# Designing a nanobody against an archaeal tRNA methyltransferase

The target is tRNA (pseudouridine(54)-N(1))-methyltransferase from Archaea.

Target sequence: MITIVIKGNKAHSSPDFLLKDLPGSGGRMDVMCRCLTSSLLLSHDIRTDVEVILCLEGPPTPPRTIRVKGDKVRYLSPDERSTAILLQKALRAYEPGREVESTPGIYVSDASFKDIVGENMERLVVLDENGDDMPSCTLPSDPCFVLGDHIGFEPEEEKLLHDAPLRVSVSPRVLHASHCIVLLLNRIDRDVNGQSFL

Starting nanobody, numbered sequentially rather than by an antibody scheme: QVQLVESGGGLVQPGGSLRLSCAASGFLFEFSRMTWVRQAPGKGPEWIATINAADTASYADSTKGRFTISRDNAKNTLYLQMTSLKPEDTALYYCARWLVGLTFLEVLQYRGPGTQVTVSS

Computed backbone of the complex, before any changes:
Amino acid sequence: MITIVIKGNKAHSSPDFLLKDLPGSGGRMDVMCRCLTSSLLLSHDIRTDVEVILCLEGPPTPPRTIRVKGDKVRYLSPDERSTAILLQKALRAYEPGREVESTPGIYVSDASFKDIVGENMERLVVLDENGDDMPSCTLPSDPCFVLGDHIGFEPEEEKLLHDAPLRVSVSPRVLHASHCIVLLLNRIDRDVNGQSFL
Amino acid sequence: QVQLVESGGGLVQPGGSLRLSCAASGFLFEFSRMTWVRQAPGKGPEWIATINAADTASYADSTKGRFTISRDNAKNTLYLQMTSLKPEDTALYYCARWLVGLTFLEVLQYRGPGTQVTVSS
Repeated sequence: MITIVIKGNKAHSSPDFLLKDLPGSGGRMDVMCRCLTSSLLLSHDIRTDVEVILCLEGPPTPPRTIRVKGDKVRYLSPDERSTAILLQKALRAYEPGREVESTPGIYVSDASFKDIVGENMERLVVLDENGDDMPSCTLPSDPCFVLGDHIGFEPEEEKLLHDAPLRVSVSPRVLHASHCIVLLLNRIDRDVNGQSFL
Repeated sequence: QVQLVESGGGLVQPGGSLRLSCAASGFLFEFSRMTWVRQAPGKGPEWIATINAADTASYADSTKGRFTISRDNAKNTLYLQMTSLKPEDTALYYCARWLVGLTFLEVLQYRGPGTQVTVSS
């Protein structure tokens, strides 16, 4: 199972955002949606070996975590508005003290980014522009990739992430998070097919 | 290896107070989601409270306002402060680490041995 964790520092933790203004009213919920679809959607298929964890750390009631499993999700489409509707449904389904399935394969809880990192430490692969060049790295077989937004990580989180077994750079350029995800998954696809990353 | 050891239970009068402790080792306690669960004789397990690594706490309706979950990361210790205790609170109390994606029943496999709380006159 490949896990992709995205920290949304300002991403809203309730369904109060407007579908027509995801960047502003949702604290960059548009980024969360694009990362979700870039992680799971193929042209005519869904990646059944991938799960996505969206850590929503913004107002009004952080934290909220939305977990999406590629082998179970049924209604995900490339349309950003329809993806945001699924996230709203998940946030409406929230119940304290448990994980709740809202629509097939989409789960909500009050787990925090720190919870997610702490429980996946041994398989973490942190994306960092100053990390080791990814083509020259050996990836774990079940990697947990961690991406931040442009705000990055808090100092205590960076201290914890420094202990991660691997930090990688996916490009010599600073890319949008969703583009980094495409590069990560291309590397995985090439490894599975025995193809070099050139 | 993960180890959890509960303590602080005992016999208490109705209306009384107790503070339960859970000593944790073998994992990154500071970054772990922790929970209290109880099981009364002849009943199924009941979720009580959860605290995440961001110190956000959630409570079951049956204990909300009477019980407080907290943690001390320097001591790797989870707490449950119980007040206004009732005979219905008589149970074996467990702590557990709640990993993301586990159901409530799955979480019980990772609990400690428990500490007995008995509320009677």

All the structures and binding outcomes here are computed predictions, and none has been measured.

## CDR1 and CDR2 around target Asp110

What is your call on Arg33Leu in the binder: keep, cut, or indifferent? Cut, because predicted binding is far worse than for the starting design, our incumbent. Arg33, in CDR1, forms a salt bridge with target Asp110, rests against Ala111 and makes a backbone hydrogen bond to Asp115. With leucine, no reliable binding pose emerges, probably because a shorter, uncharged side chain cannot pair with the aspartate.

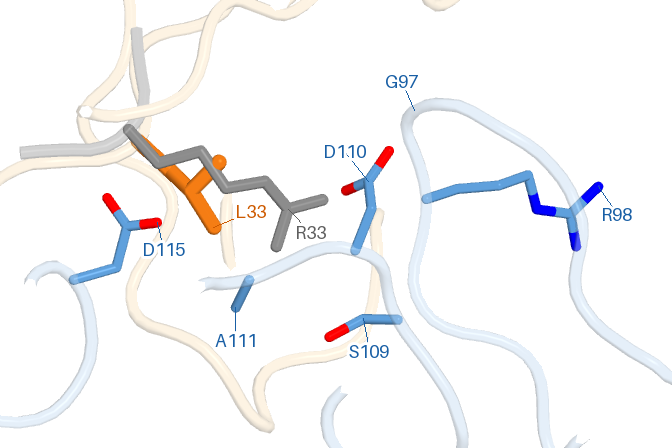
Arg33Leu is shown with the old side chain in gray, the new one in orange, and target residues, including Asp110, Ala111 and Asp115, in blue. In every panel, a dashed line is a polar contact in that particular model; the discussion ignores those that don't recur across predictions.

True or false: would Asn52Met outperform the incumbent? False, it is predicted to fall far short. Asn52, in CDR2, hydrogen-bonds to the backbone of target Asp110. Methionine has no amide to offer that backbone, which may be why the variant cannot be placed on the target with confidence.

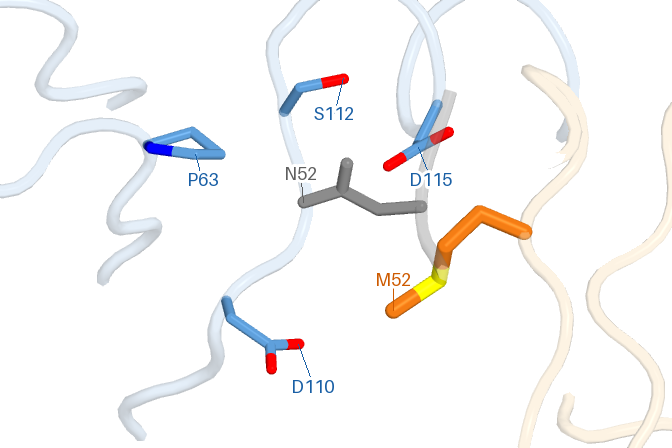
Asn52Met is shown with target Pro63, Asp110, Ser112 and Asp115.

A quick check on Arg33His: gain, loss, or wash? A large predicted loss. Histidine is polar, but it is shorter than arginine and mostly uncharged at neutral pH, and it yields no convincing complex. Together with the leucine result, this suggests that pairing with target Asp110 takes reach and positive charge.

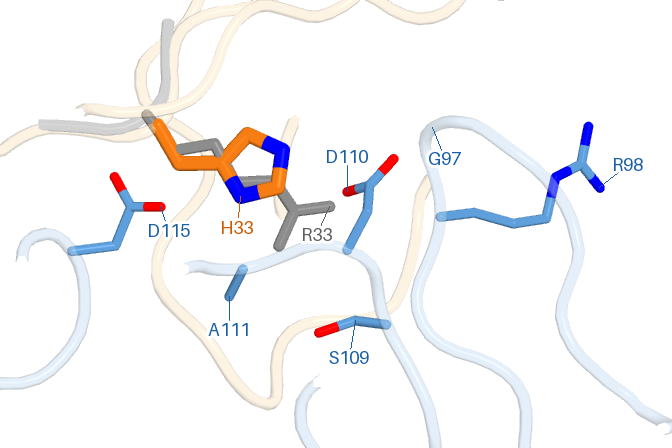
Arg33His appears among target residues including Ser109, Asp110, Ala111 and Asp115.

## The margins of CDR3 and CDR2

Should we expect Gly101Arg to leave binding intact, or alter it? Leave it intact, as the prediction is about level. Gly101, in CDR3, only grazes target Arg67 and Glu99. Arginine adds a salt bridge to target Glu119, and binder Val100 picks up contact with target Ala111. These additions bring no clear benefit, perhaps because ordering and desolvating a flexible side chain costs what the bridge earns. Glycine stays.

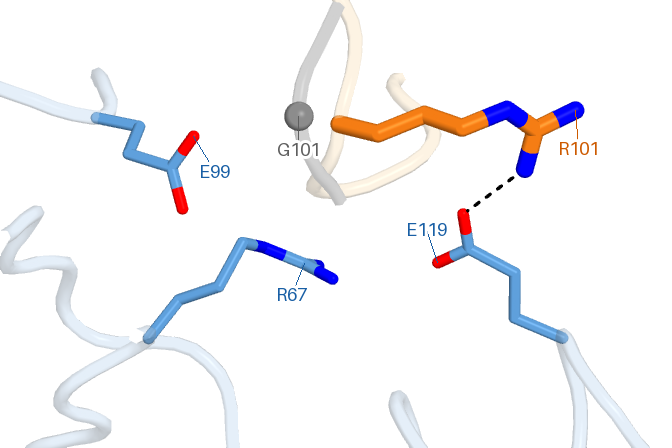
Gly101Arg is drawn with target Arg67, Glu99 and Glu119.

As we decide what to keep, should Thr50Tyr/Ala54His bind worse than the incumbent? Yes, far worse in the prediction. Both CDR2 residues make only slight contact, Thr50 with target Gly97 and Ala54 with target Ser112. With two rings in their place, the pose becomes uncertain. Light contact need not mean spare room, although we cannot tell which change does the harm.

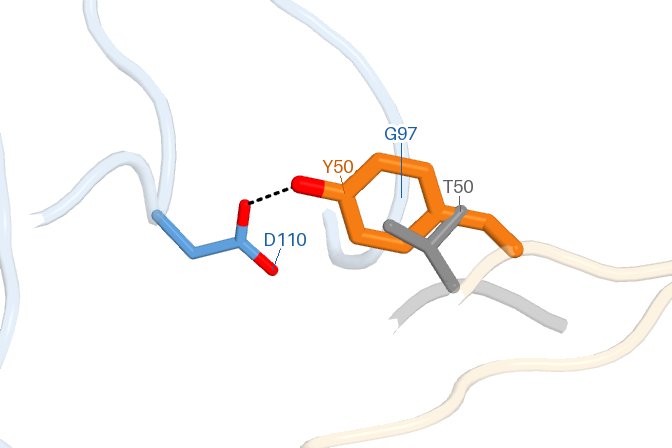
Thr50Tyr is shown beside target Gly97 and Asp110.

## Packing and hydrogen bonds across the loops

Keep, cut, or indifferent: where do you put Phe31Ala/Arg33Tyr? Cut, since modelled binding worsens. Phe31, in CDR1, lies against target Lys114 and Leu160, while Arg33 supplies the bridge to Asp110. The pair removes both that ring and that charge, and no dependable pose results. The drop is milder than for either single change at position 33, which the contacts do not explain.

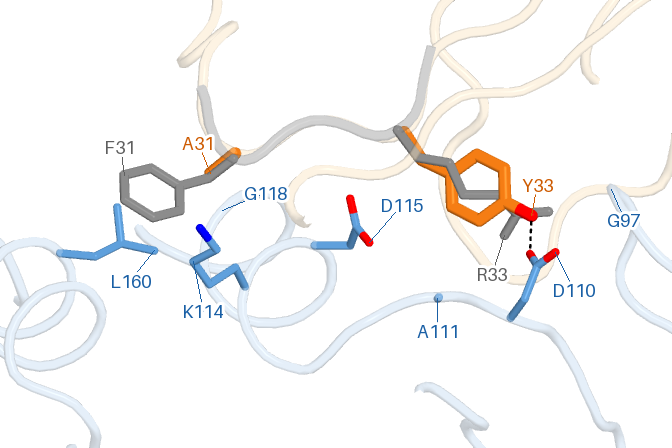
Phe31Ala/Arg33Tyr is shown with target residues including Asp110, Lys114, Asp115 and Leu160.

Is it true or false that Ser58Thr/Val100Gln would beat the incumbent? False, its computed binding is much poorer. Ser58, in CDR2, touches target Pro96 and hydrogen-bonds to Asp110. Val100, in CDR3, nestles against target Ile116 and Glu119, with a backbone hydrogen bond to the latter. The variant has no trustworthy placement. Threonine's extra methyl group may crowd its site, or glutamine's amide may sit poorly beside the nonpolar isoleucine.

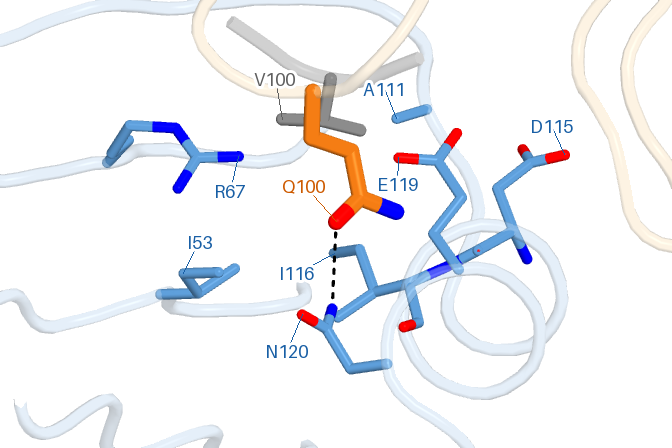
Val100Gln appears with target residues including Arg67, Ala111, Ile116 and Glu119.

Is Phe31Glu a gain, a loss, or a wash? A loss, and a large one by prediction. Glutamate might seem a natural partner for target Lys114, yet no well-defined complex forms in the model. The likely lesson is that Phe31 offers nonpolar surface to Leu160 and to the lysine's hydrocarbon stem, and a carboxylate cannot stand in for it.

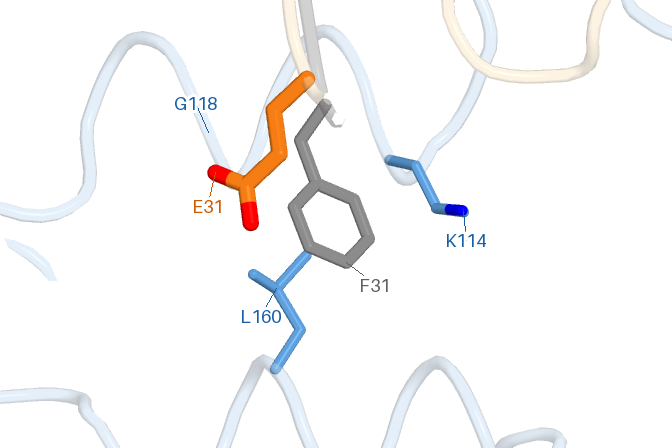
Phe31Glu is drawn with target Lys114, Gly118 and Leu160.

Would you expect Arg97Ser/Val100Asn to preserve binding, or shift it? Shift it, much for the worse, according to the model. Binder Arg97, in CDR3, merely brushes target Glu119, whereas Val100 sits against Ile116. The pose is again unresolved. Two pairs with a polar amide at position 100 have now fared badly, hinting at a need for hydrocarbon there, but neither isolates that change.

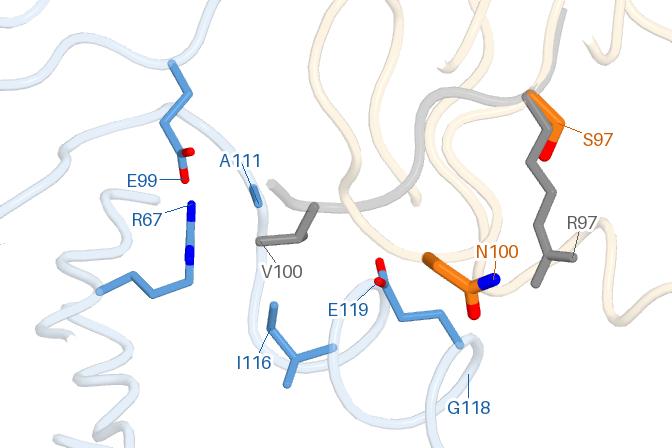
Arg97Ser/Val100Asn is laid onto the incumbent's pose, with target residues including Arg67, Ile116 and Glu119.

May I ask whether Asn52Tyr/Gly101Ala should bind worse than the incumbent? Yes, it is predicted to be far worse. A bulky ring replaces the small amide that bonds to the backbone of target Asp110, and alanine may restrict CDR3 where glycine scarcely meets the target. No credible pose is found. The Asn52Met result makes position 52 the natural suspect, without clearing the alanine.

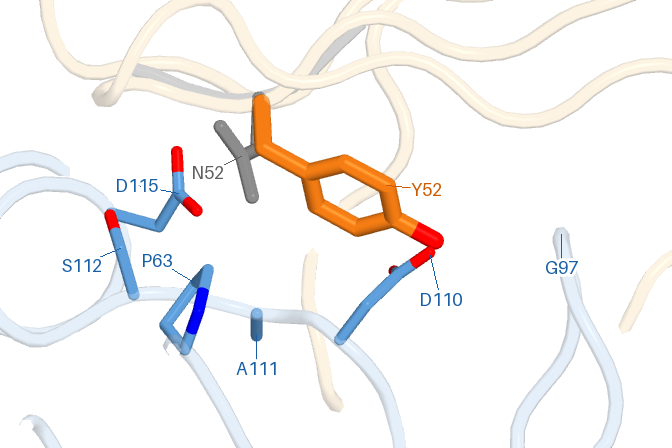
Asn52Tyr is overlaid on the incumbent's pose, near target residues including Pro63, Asp110 and Ser112.

## CDR3 and CDR2 near the target helix and Pro63

What is your verdict on Leu99Gln: keep, cut, or indifferent? Cut, as expected binding declines. Binder Leu99, in CDR3, leans on target Glu119, and with glutamine the binder's placement is in doubt. A neutral amide may give up some of that packing without offering a charge to attract the glutamate. The starting design remains the incumbent.

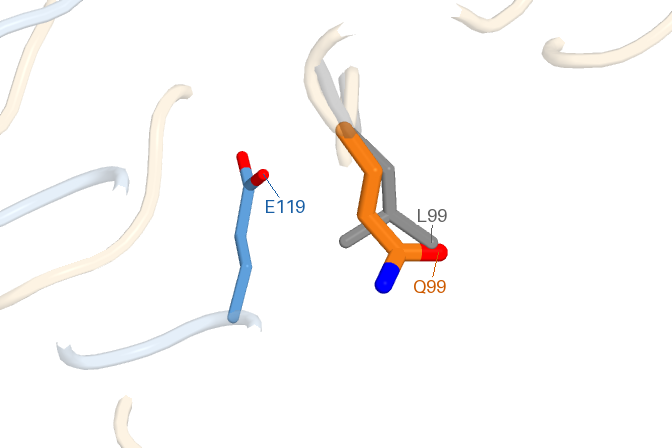
Leu99Gln is shown beside target Glu119.

True or false: would Thr56Phe/Leu99Arg outdo the incumbent? True, it is predicted to bind better, and both changes are carried forward. In CDR2, Thr56 touches target Pro63, while phenylalanine reaches both Pro63 and Asp110. Binder Arg99 retains leucine's packing against target Glu119 and brings an opposite charge near it. Elsewhere, binder Arg33 gains contact with target Asp115, and Ser58 gains a hydrogen bond to the backbone of target Gly97. A ring against proline and a cation near glutamate are both plausible benefits, but this trial cannot divide the credit.

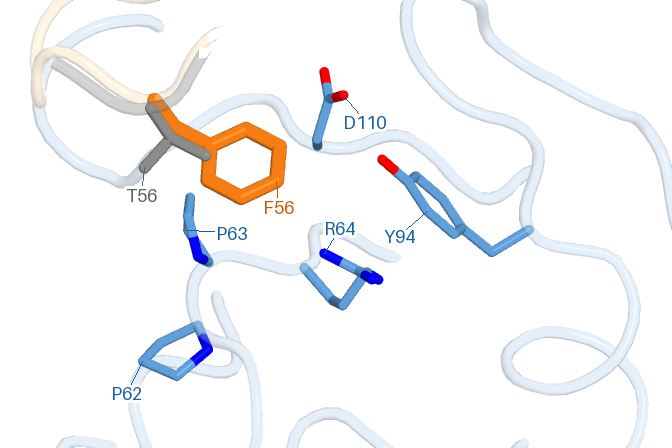
Thr56Phe is drawn with target Pro62, Pro63, Arg64, Tyr94 and Asp110.

Now check Val100Arg: gain, loss, or wash? A heavy predicted loss against the new incumbent. Valine's fit against target Ile116 and Glu119 gives way to an uncertain pose. Although Glu119 is acidic, arginine probably brings too much length and charge to a spot beside Ile116, with target Arg67 also nearby.

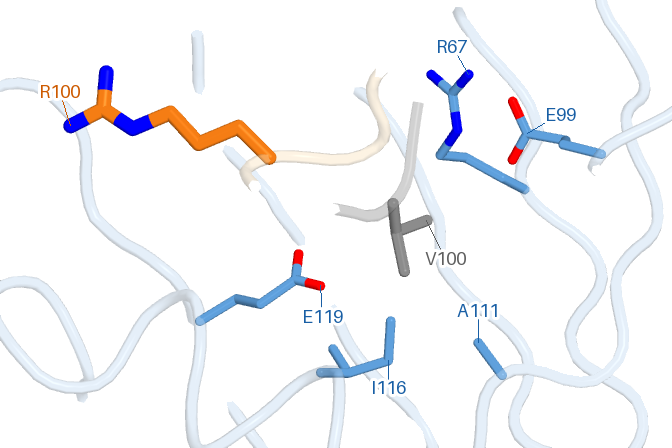
Val100Arg is laid onto the incumbent's pose, with target Arg67, Glu99, Ala111, Ile116 and Glu119.

Should Ala53Tyr leave binding as it is, or move it? Move it, sharply downward in the prediction. Binder Ala53, in CDR2, tucks against Lys114 and Asp115 of a target helix and makes a backbone hydrogen bond to Asp115. Tyrosine gives no reliable arrangement, presumably because its bulk prevents so close an approach.

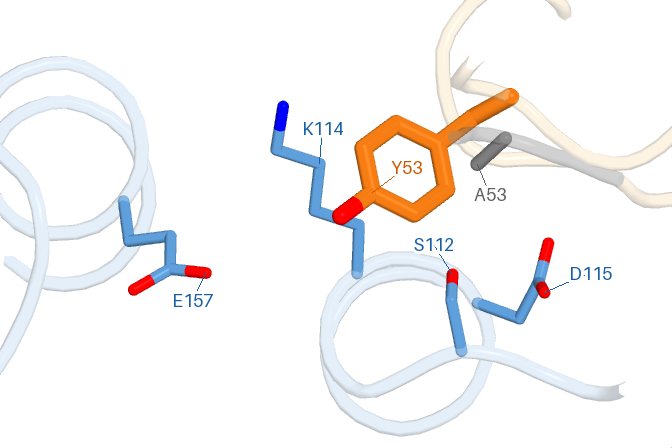
Ala53Tyr is overlaid on the incumbent's pose, with target Ser112, Lys114, Asp115 and Glu157.

In choosing what to keep, should we expect Val100Leu to bind worse than the incumbent? No, it is predicted to bind better, and it becomes the incumbent. Leucine retains the contact with target Ile116 and the backbone hydrogen bond to Glu119, while trading packing against Glu119 for packing against Arg67. Binder Trp98 also ceases to pack against target Arg98. One extra carbon seems to fill the site better while keeping it nonpolar.

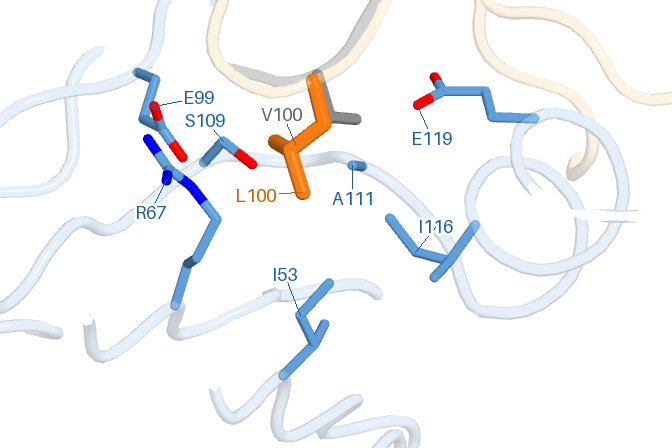
Val100Leu appears among target residues including Arg67, Ala111, Ile116 and Glu119.

Your call on Trp98Arg: keep, cut, or indifferent? Cut, because computed binding weakens. At this CDR3 position, old and new side chains alike only skim target Gly97 and Glu119. The difference shows up at binder Arg33, which loses its salt bridge to target Asp110 and forms one with Glu119. The harm may therefore be indirect, with the new bridge a poor substitute for the old. Tryptophan stays.

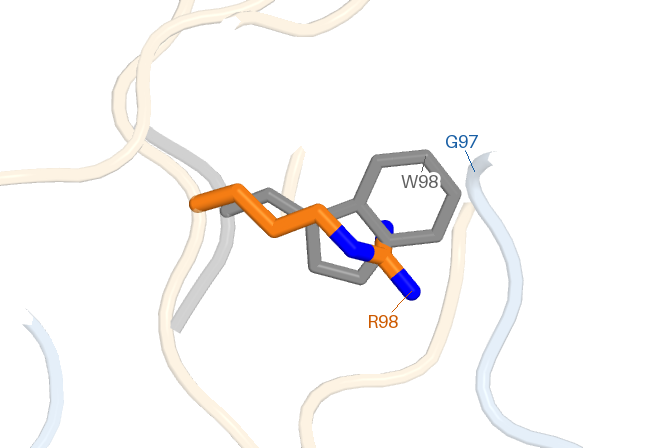
Trp98Arg is shown beside target Gly97.

## The whole interface

The best design carries Thr56Phe/Leu99Arg/Val100Leu. It is predicted to bind far better than the starting nanobody, with moderate confidence in the modelled interface.

Final sequence: QVQLVESGGGLVQPGGSLRLSCAASGFLFEFSRMTWVRQAPGKGPEWIATINAADFASYADSTKGRFTISRDNAKNTLYLQMTSLKPEDTALYYCARWRLGLTFLEVLQYRGPGTQVTVSS

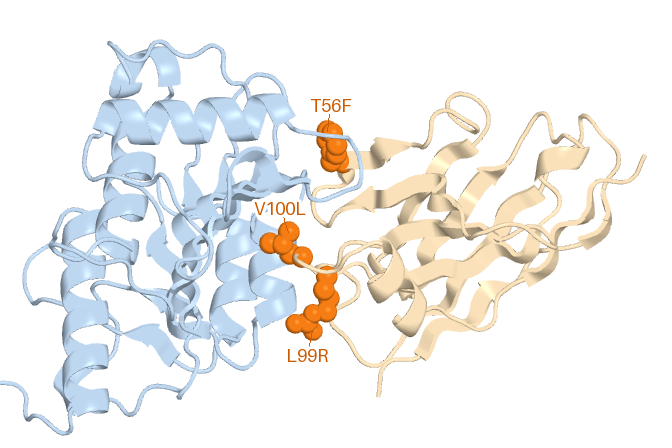
The final complex is shown with the target in pale blue, the binder in pale orange, and the side chains from Thr56Phe/Leu99Arg/Val100Leu as orange spheres.

So what does this target want from a binder? Around target Asp110 and Asp115, the predictions favor a long, positive side chain at binder position 33, a small amide at 52 and a very small residue at 53. They also favor a nonpolar ring at 31, against target Lys114 and Leu160.

At binder position 100 they favor an aliphatic side chain between target Arg67 and Ile116, with leucine ahead of valine. They favor phenylalanine at 56, over target Pro63, together with arginine at 99, which in the final model packs against target Glu119 and hydrogen-bonds to its backbone. Those two are supported only as a pair.

The predictions argue against larger residues at binder positions 52 and 53, an acid at 31, glutamine at 99, and arginine or probably any polar amide at 100. They give little reason to add a salt bridge for its own sake, and they disfavor changes, even in another loop, that take binder Arg33 away from target Asp110.